# Reading an antibody interface on a Vibrio LprI family protein

The surface this antibody covers runs across several helices and onto a pair of strands joined by a short loop, mixing charged side chains with hydrophobic ones. It belongs to a Vibrio protein of the LprI lysozyme inhibitor family, and the sequence here may be just one domain.

The target: MYCASKIYGVVDDVLNDQYKNTVKLLSKEQSKSLKTVQIKWIRNRDDKCAKIIDGSVVLDLSCSTKLTVESIYYLKQIERNPNDFNLLLNEYERGE

The starting antibody Fv: VH: EVQLVESGGGLVKPGGSLRLSCAASGFTFSDYYMNWVRQAPGKGLEWVGRIRTTASGAPTDYAAPVKGRFTISRDDSKNTLYLQMNSLKSEDTAVYYCTTSTPGYSRPGGFYYWGQGTLVTVSS VL: QSVLTQPPSVSGAPGQRVTISCTGSSSDDDDGYYFYWYQQLPGTAPKLIIYGDTNRLSGVPDRFSASKSGPSASLAITGLQAEDEADYYCQSTDIILGDTSVFGTGTKVTVL

Here is the predicted structure of the unmutated complex.
């Protein structure tokens, strides 16, 4: 029914949508700061969760789903509380 | 064994339409993003577009030169990817490749499996 | 989002080192893209050899290596062999959204 790749694919698409929605509420300067943190988060997820299948890198799906859901959580907090952007971005960057 | 087999290429006049198919086997088609990549004779590779999984609503993305003229679709019950090409121009002449990427394996999406390609010639 | 420019050709004698640059727009974020490299032998479909900036696929000789510097990437082939004669393409995808993919202009490697 579900294979691990289906679940991660859906969660990854939710992350993309959440990022787009969050950025719409931010100033240009805030959007640039969030983009920098988001790139670092995604690279860290991919580095941490990488596995090999048939000579190709495959994400450990339990690992990647967990981290992706955490990213979605922080992006949602920023969307809901844009006036607290600096505080929430610092919490996101630190992984709190 | 993974296989991707493109078909439907041929000669068509400018302004015409053509529909390409890509039959997939040897993997769970519904788990993969599917892509079209083209290569004009003697030229380089050009990404045409992508369709994501049906579980995510099958969203599509297109390269600027084909946006509005080309439509990618998939039928997971037939393990088949489609490319509908309308308003064809001479610059659309190319070998069209069907290729895969995965959301769970290589974000942001290397192209792992490739078909043999099918030739589309747009000429008077 | 940007055009990826590669030299049209590079050449080397057997055993030598060649490098292929892949230059993107400097207006994009430095780390906002993953890079991939493909080998295309004459008359065949492309084959992925490097993924996620620097990682070789299994079965790709370790004389192939890749690096990334900001919006640019580089592929090096050391110990050049006749079988390495092919066209090589870089490709990038936006890390965050993954909406579009861009191929480089391609480089023909000739072994002298």
């Amino acid at each position: 029914m579900y294979c691990a790749s289906k679940i991660y694919g859906v969660v990854d698409d939710v992350l993309n949508d959440q990022y787009k929605n969050t950025v719409k509420l931010l100033s240009k300067e805030q959007s640039k700061s969030l983009k920098t943190v988001q790139i670092k988060w995604i690279r860290n997820r991919d580095d941490k969760c990488a596995k090999i299948i048939d000579g190709s890198v495959v994400l450990d799906l339990s690992c990647s789903t967990k981290l992706t859901v955490e990213s979605i959580y922080y992006l949602k907090q920023i969307e809901r509380n844009p006036n607290d952007f600096n505080l929430l971005l610092n919490e996101y960057e630190r992984g709190e | 064994e993974v296989q991707l087999v493109e078909s439907g290429g041929g000669l068509v006049k400018p302004g015409g339409s053509l529909r390409l198919s890509c039959a997939a086997s040897g993997f769970t088609f519904s788990d993969y993003y599917m892509n079209w990549v083209r290569q004009a004779p003697g030229k380089g590779l050009e990404w045409v577009g992508r369709i994501r999984t049906t579980a995510s609503g099958a969203p599509t993305d297109y390269a600027a030169p084909v946006k509005g003229r080309f439509t990618i679709s998939r039928d997971d019950s037939k393990n088949t990817l489609y490319l509908q090409m309308n308003s064809l121009k001479s610059e659309d002449t190319a070998v069209y490749y069907c290729t895969t990427s995965t959301p769970g394996y290589s974000r942001p999406g290397g192209f792992y499996y490739w078909g043999q390609g099918t030739l589309v010639t747009v000429s008077s | 989002q940007s055009v990826l420019t590669q030299p049209p050709s590079v050449s080397g004698a057997p055993g030598q080192r060649v490098t292929i640059s892949c230059t993107g727009s400097s207006s994009d974020d430095d780390d906002g893209y993953y890079f991939y490299w493909y080998q295309q032998l004459p008359g065949t479909a492309p084959k992925l050899i490097i993924y996620g900036d620097t990682n070789r696929l299994s079965g790709v000789p370790d004389r192939f290596s890749a690096s990334k510097s900001g919006p640019s990437a580089s592929l090096a082939i050391t110990g050049l062999q006749a079988e390495d004669e092919a066209d090589y393409y870089c490709q990038s995808t936006d890390i965050i959204l993954g909406d579009t993919s861009v191929f480089g202009t391609g480089t023909k490697v000739t072994v002298l």

HC and LC mark the antibody's heavy and light chains, each numbered sequentially, and every candidate is built on and compared with the best design so far. The structures are modelled, and every effect on binding is a computed judgment of the modelled interface, not a measurement.

## 1. What does HC Pro108Ser/LC Gly32Asp do?

HC Pro108, in CDR-H3, has no steady contact with the target, while LC Gly32, in CDR-L1, grazes target Ile39. Predicted binding is essentially unchanged, and the starting design stays.

LC Asp32 forms a salt bridge with target Lys35 and HC Ser108 brushes target Asp46, but LC Asp31 loses its backbone hydrogen bond to target Arg43. The gains and losses may cancel.

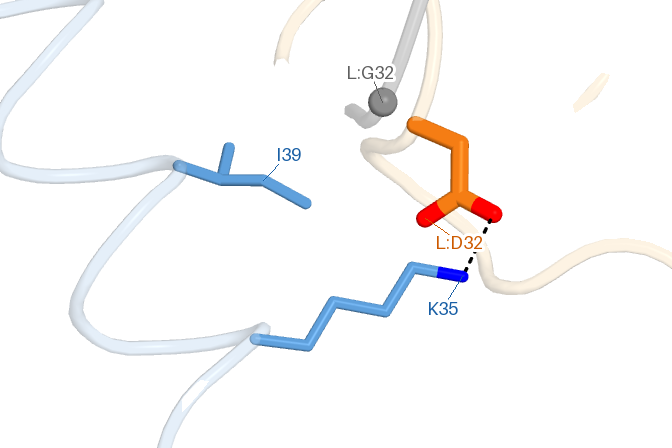
LC Gly32Asp with target Lys35 and Ile39, showing the old side chain in gray, the new one in orange and target residues in blue. These views use one predicted model apiece and draw its polar contacts as dashes; some don't hold up in repeat predictions, and the text doesn't count them.

## 2. What about HC Pro108Ser/Gly109Leu?

Neither of these CDR-H3 neighbors starts out in steady contact with the target. The pair is predicted to be beneficial, and both swaps carry forward.

HC Ser108 again brushes target Asp46, and HC Leu109 packs against target Val57. Reaching a hydrophobic strand residue that glycine cannot is a plausible gain, though the leucine is never tested alone.

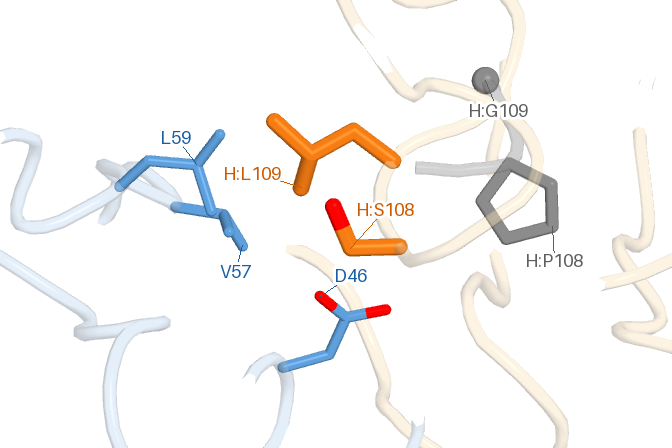
HC Pro108Ser/Gly109Leu with target Asp46, Val57 and Leu59, the old binder laid onto the new pose.

## 3. How does LC Asp31Glu/Tyr51Asp fare?

LC Asp31 makes a backbone hydrogen bond to target Arg43, and LC Tyr51, a framework residue, lightly touches target Ile52. This candidate ranks lower and is set aside.

LC Glu31 keeps the bond and adds a salt bridge to the same arginine. But the pose shifts: LC Asp51 now meets target Tyr2, and HC Leu109 leaves target Val57. A carboxylate may be a poor fit beside the hydrophobic strands.

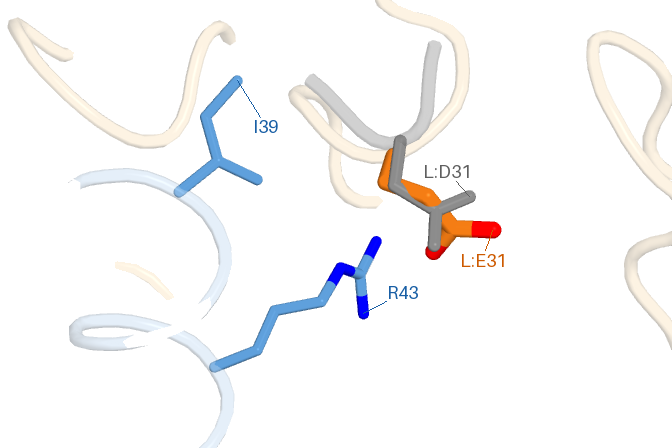
LC Asp31Glu with target Ile39 and Arg43.

## 4. What happens with LC Tyr34Leu/Ile96Pro?

LC Tyr34, in CDR-L1, lies against target Arg43 and Asp46 and hydrogen-bonds to the aspartate. LC Ile96, in CDR-L3, nestles among target Tyr19, Lys35, Gln38, Ile39 and Ile42. Predicted binding is sharply reduced, so neither swap stays.

LC Leu34 only grazes target Arg43, and LC Pro96 loses both target isoleucines. The pose moves, and LC Ile95 comes off target Arg43. Either swap could account for the weaker grip on this helix in the model.

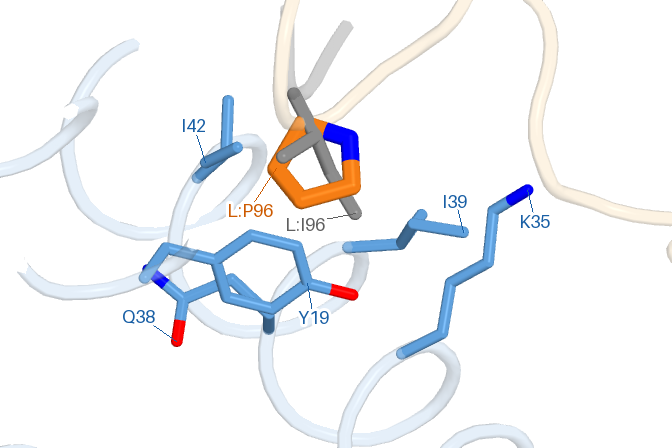
LC Ile96Pro with target Tyr19, Lys35, Gln38, Ile39 and Ile42.

## 5. Does HC Arg107Lys/LC Asp28Leu make a difference?

HC Arg107, in CDR-H3, forms a salt bridge with target Asp12 and a hydrogen bond with Asn16, while sitting near the like charge of Arg45. LC Asp28 skims target Lys35. The pair is predicted to be neutral and is not kept.

HC Lys107 only brushes target Asn16 and Asp46, and LC Leu28 has no steady partner. Perhaps escaping the repulsion from target Arg45 offsets the lost bonds.

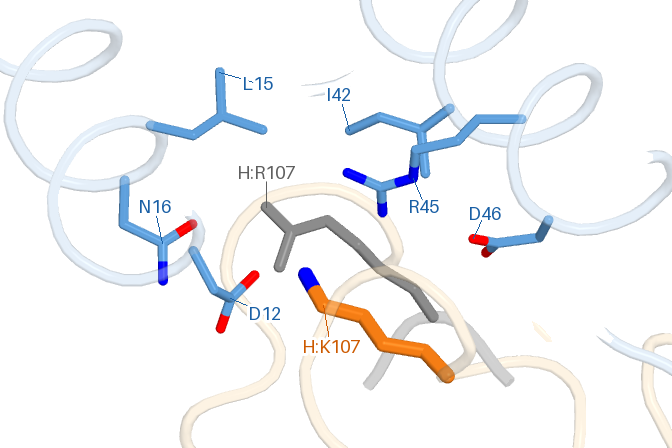
HC Arg107Lys with target Asp12, Leu15, Asn16, Ile42, Arg45 and Asp46.

## 6. What comes of HC Thr102Tyr?

HC Thr102, in CDR-H3, makes slight contact with target Leu59. The candidate ranks about level, so the threonine remains.

The tyrosine packs against target Ser5, and LC Leu97 gains a backbone hydrogen bond to target Asn16. Meanwhile HC Leu109 stops packing on target Val57, and LC Tyr34 on target Asp46. The larger ring seems to trade one set of contacts for another.

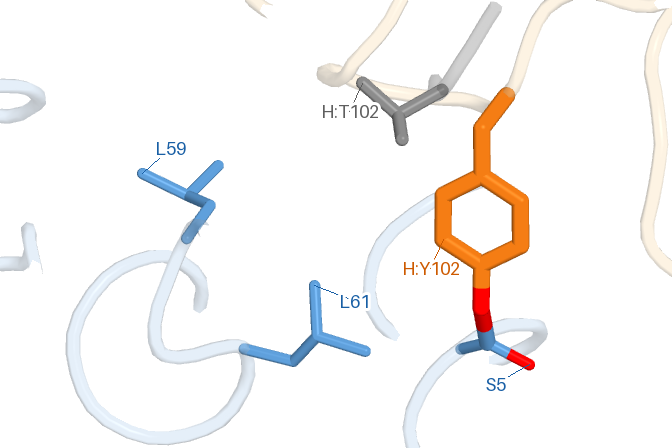
HC Thr102Tyr with target Ser5, Leu59 and Leu61.

## 7. Where does LC Tyr51Met/Ile95Ala lead?

LC Tyr51 grazes target Ile52, while LC Ile95, in CDR-L3, rests on target Ile42 and Arg43. The candidate ranks far lower and is dropped.

LC Met51 packs against target Ile52 and Val57, but LC Ala95 hardly reaches target Ile42, and LC Tyr34 loses its packing on target Asp46. Shortening the isoleucine probably leaves a gap against the helix, although the methionine may share the blame.

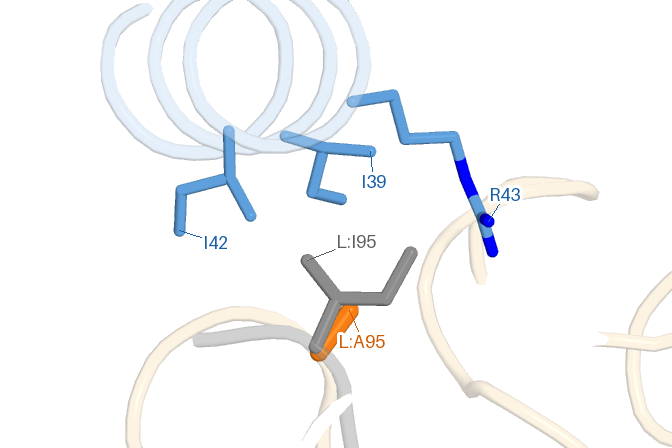
LC Ile95Ala with target Ile39, Ile42 and Arg43.

## 8. How about LC Tyr33Trp/Tyr51Trp?

LC Tyr33, in CDR-L1, makes a backbone hydrogen bond to target Arg43, and LC Tyr51 sits at the edge of target Ile52. The pair is predicted to be deleterious, and both tyrosines stay.

LC Trp33 preserves the bond, LC Trp51 covers target Ile52 and Val57, and LC Asn55 also reaches that isoleucine. These contacts do not explain the decline.

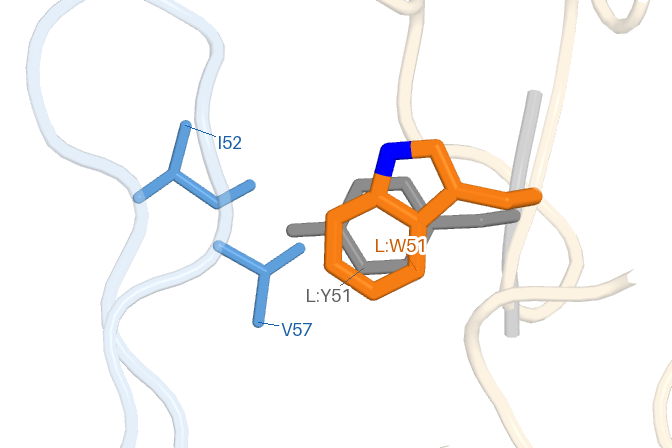
LC Tyr51Trp with target Ile52 and Val57.

## 9. What does HC Tyr33Ser/LC Leu57Pro bring?

HC Tyr33, in CDR-H1, hydrogen-bonds to target Asp13. LC Leu57, in CDR-L2, has no steady contact at this stage. Predicted binding is improved, making this the best design so far.

HC Ser33 gives up the bond, while LC Pro57 packs against target Ile52. HC Leu109 moves from target Val57 to Ala50, Lys51 and Ile52, and LC Tyr51 gains a hydrogen bond to the backbone of target Ile52. A closer fit around that strand is the likely benefit, but the credit cannot be divided between the swaps.

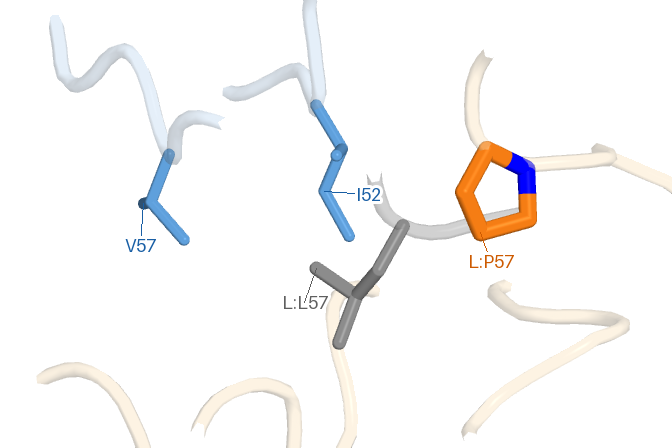
LC Leu57Pro with target Ile52 and Val57.

## 10. What follows from HC Arg107Ile/Leu109Ala?

HC Arg107 pairs with target Asp12, close to Arg45, and HC Leu109 lies across target Ala50, Lys51 and Ile52. Predicted binding is reduced, and the swaps are discarded.

HC Ile107 packs on target Asp46, while HC Ala109 has no steady contact. The pose shifts, and HC Tyr112 lets go of target Ile52 and Gly55. Since the salt bridge disappeared without clear cost in candidate 5, lost strand packing is the stronger suspect.

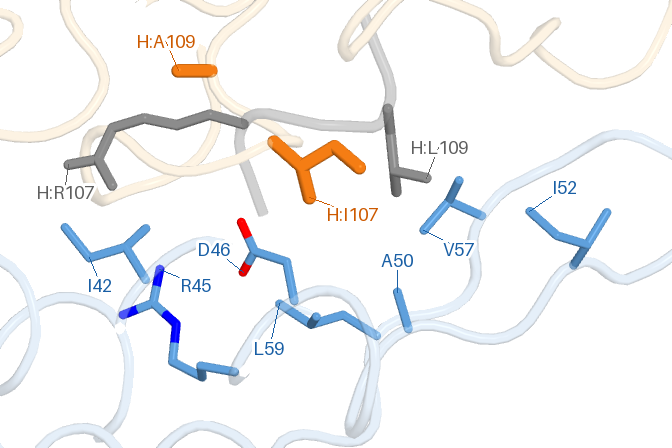
HC Arg107Ile/Leu109Ala with target Ile42, Arg45, Asp46, Ala50, Ile52, Val57 and Leu59.

## 11. What is the effect of HC Pro103Tyr?

HC Pro103, in CDR-H3, lightly touches target Tyr8 and Leu59. The candidate ranks higher, and the swap carries forward.

The tyrosine merely brushes target Asn16, so direct contacts do not account for the gain. Removing proline's backbone constraint may let the loop settle differently.

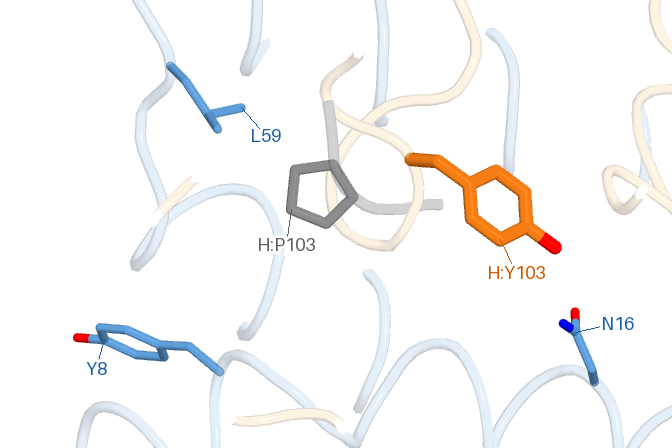
HC Pro103Tyr with target Tyr8, Asn16 and Leu59.

## 12. How does HC Tyr113Ser/LC Tyr51Leu play out?

HC Tyr113, in CDR-H3, packs on target Val57 and hydrogen-bonds to its backbone. LC Tyr51 now does the same with target Ile52. The pair is predicted to be strongly deleterious and goes no further.

HC Ser113 loses touch with the target, and LC Leu51 just skims target Val57. Heavy-chain contacts with target Val57, Leu59 and Ser64 vanish elsewhere too. Tyrosine probably suits these strands because it can both cover a hydrophobic side chain and bond to exposed backbone.

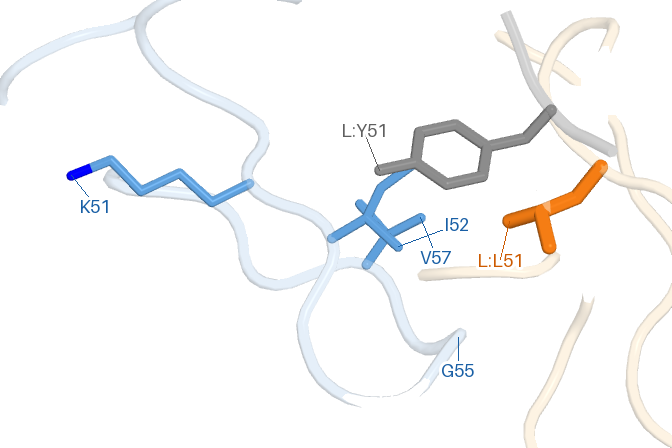
LC Tyr51Leu with target Lys51, Ile52, Gly55 and Val57.

## 13. What about HC Gly104Ser/Ser106Gly?

Within CDR-H3, HC Gly104 grazes target Tyr8 and Asp12, and HC Ser106 grazes target Arg45, Asp46 and Ala50. This candidate ranks lower and is left behind.

HC Ser104 hydrogen-bonds to target Asp12, which also gains a salt bridge from HC Arg52. HC Gly106 stays in light contact, and HC Arg107 loses its bond to target Asn16. The contacts give no clear explanation, though moving a glycine could change the loop's preferred shape.

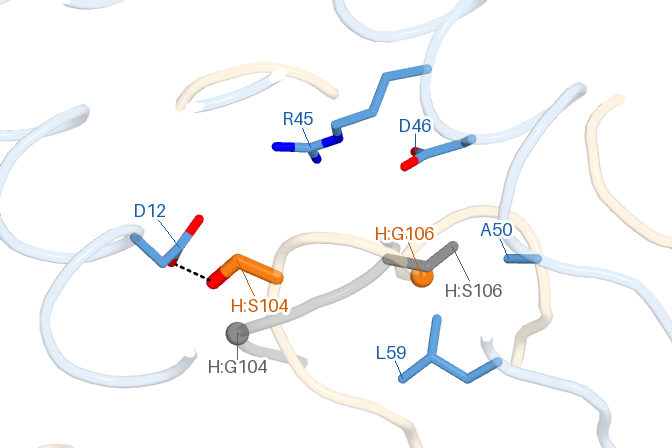
HC Gly104Ser/Ser106Gly with target Asp12, Arg45, Asp46, Ala50 and Leu59.

## 14. What does LC Tyr34Glu do?

LC Tyr34 still packs against target Arg43 and Asp46, with a hydrogen bond to the latter. Predicted binding is greatly reduced, so the tyrosine stays.

The glutamate finds no steady partner, and the heavy chain loses contacts with target Gly9, Val57 and Ser64. This lone swap shows that the position matters in the model. Glutamate lacks the ring's packing surface and may also be repelled by target Asp46.

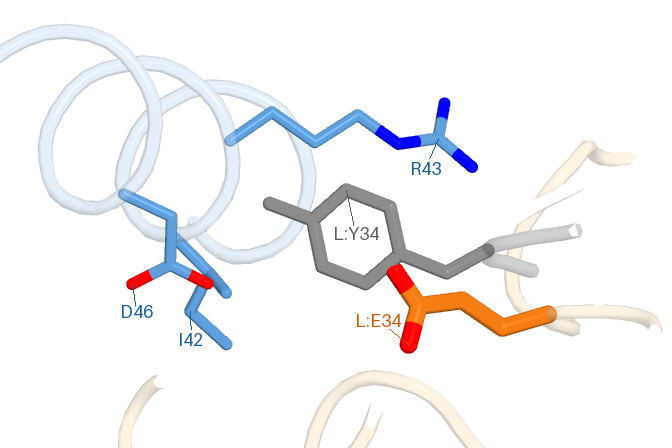
LC Tyr34Glu with target Ile42, Arg43 and Asp46.

## 15. How does HC Ser56Asp/LC Tyr34Arg compare?

HC Ser56, in CDR-H2, sits against target Gly9 and hydrogen-bonds to its backbone, while LC Tyr34 spans target Arg43 and Asp46. The candidate ranks far below the best design so far and is not adopted.

LC Arg34 forms a salt bridge with target Asp46 but brings positive charge near target Arg43. HC Asp56 likewise lands near the like charge of target Asp13. Heavy-chain contacts with target Leu59, Leu61 and Ser64 disappear. Repulsion at either site could contribute, as could losing the ring.

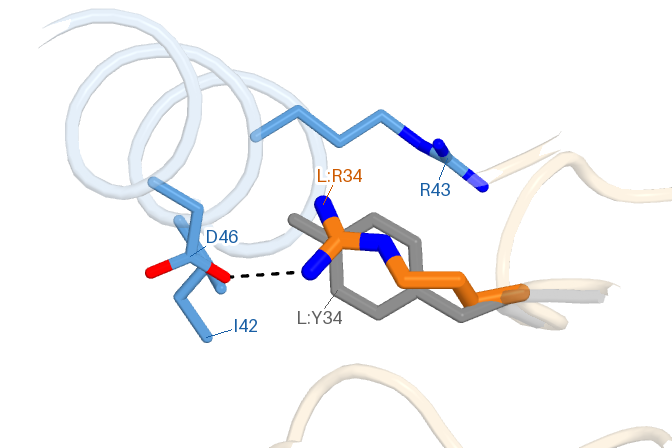
LC Tyr34Arg with target Ile42, Arg43 and Asp46.

## 16. What happens with HC Arg52Pro/LC Tyr34Lys?

HC Arg52, in CDR-H2, makes a salt bridge with target Asp13, and LC Tyr34 holds target Arg43 and Asp46. Predicted binding is much reduced, and neither swap is kept.

HC Pro52 scarcely touches target Asp13, though HC Arg50 takes over the salt bridge as the pose shifts. Heavy-chain contacts with target Gly9, Val57 and Leu59 are lost. LC Lys34 pairs with target Asp46 but lacks the tyrosine's packing. The proline may hurt too, yet every replacement of this tyrosine suggests that its ring and hydroxyl are hard to match.

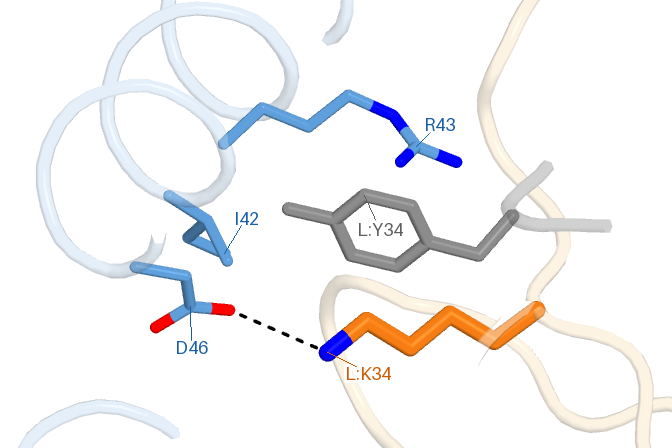
LC Tyr34Lys with target Ile42, Arg43 and Asp46.

## What does this target want from a binder?

The best design overall is candidate 11, carrying HC Tyr33Ser/Pro103Tyr/Pro108Ser/Gly109Leu and LC Leu57Pro. It ranks far higher than the start, and its interface is predicted with confidence.

Its sequence: VH: EVQLVESGGGLVKPGGSLRLSCAASGFTFSDYSMNWVRQAPGKGLEWVGRIRTTASGAPTDYAAPVKGRFTISRDDSKNTLYLQMNSLKSEDTAVYYCTTSTYGYSRSLGFYYWGQGTLVTVSS VL: QSVLTQPPSVSGAPGQRVTISCTGSSSDDDDGYYFYWYQQLPGTAPKLIIYGDTNRPSGVPDRFSASKSGPSASLAITGLQAEDEADYYCQSTDIILGDTSVFGTGTKVTVL

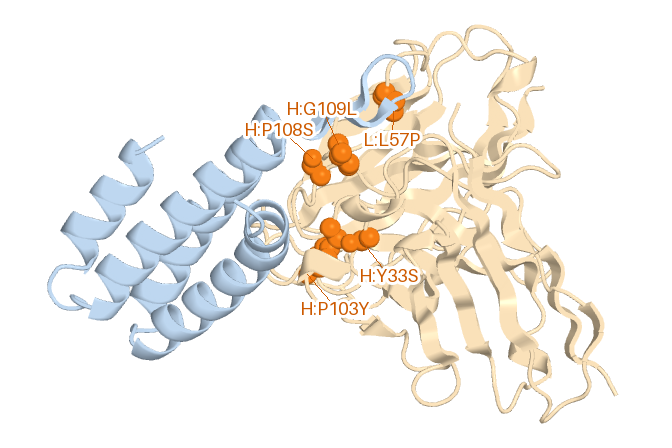
The final complex, with the target in pale blue, the binder in pale orange and side chains that differ from the start as orange spheres.

On the helical side, the predictions favor tyrosine at LC 34, packed against target Arg43 and Asp46 and hydrogen-bonded to the aspartate. They also favor keeping the branched hydrophobic side chains of LC Ile95 and Ile96 against target Ile39, Ile42 and their neighbors, though these were only changed in pairs.

On the strands, they favor hydrophobic cover combined with hydrogen bonds to the target backbone. HC Leu109 and LC Pro57 pack on target Ile52, while LC Tyr51, HC Tyr112 and HC Tyr113 both pack and bond along target Ile52, Gly55 and Val57. Nearby, HC Tyr105 covers target Tyr8, Leu59 and Leu61. The predictions also prefer tyrosine to proline at HC 103, for reasons that remain unclear.

Complementary charges complete the modelled interface: light-chain aspartates face target Lys35 and Arg43, and HC Arg107 and Arg52 face target Asp12 and Asp13. Adding a salt bridge, however, is no assurance of better predicted binding. The predictions argue against putting a charge at LC 34, placing an acid beside target Asp13, or shrinking the side chains that grip the helix and strands.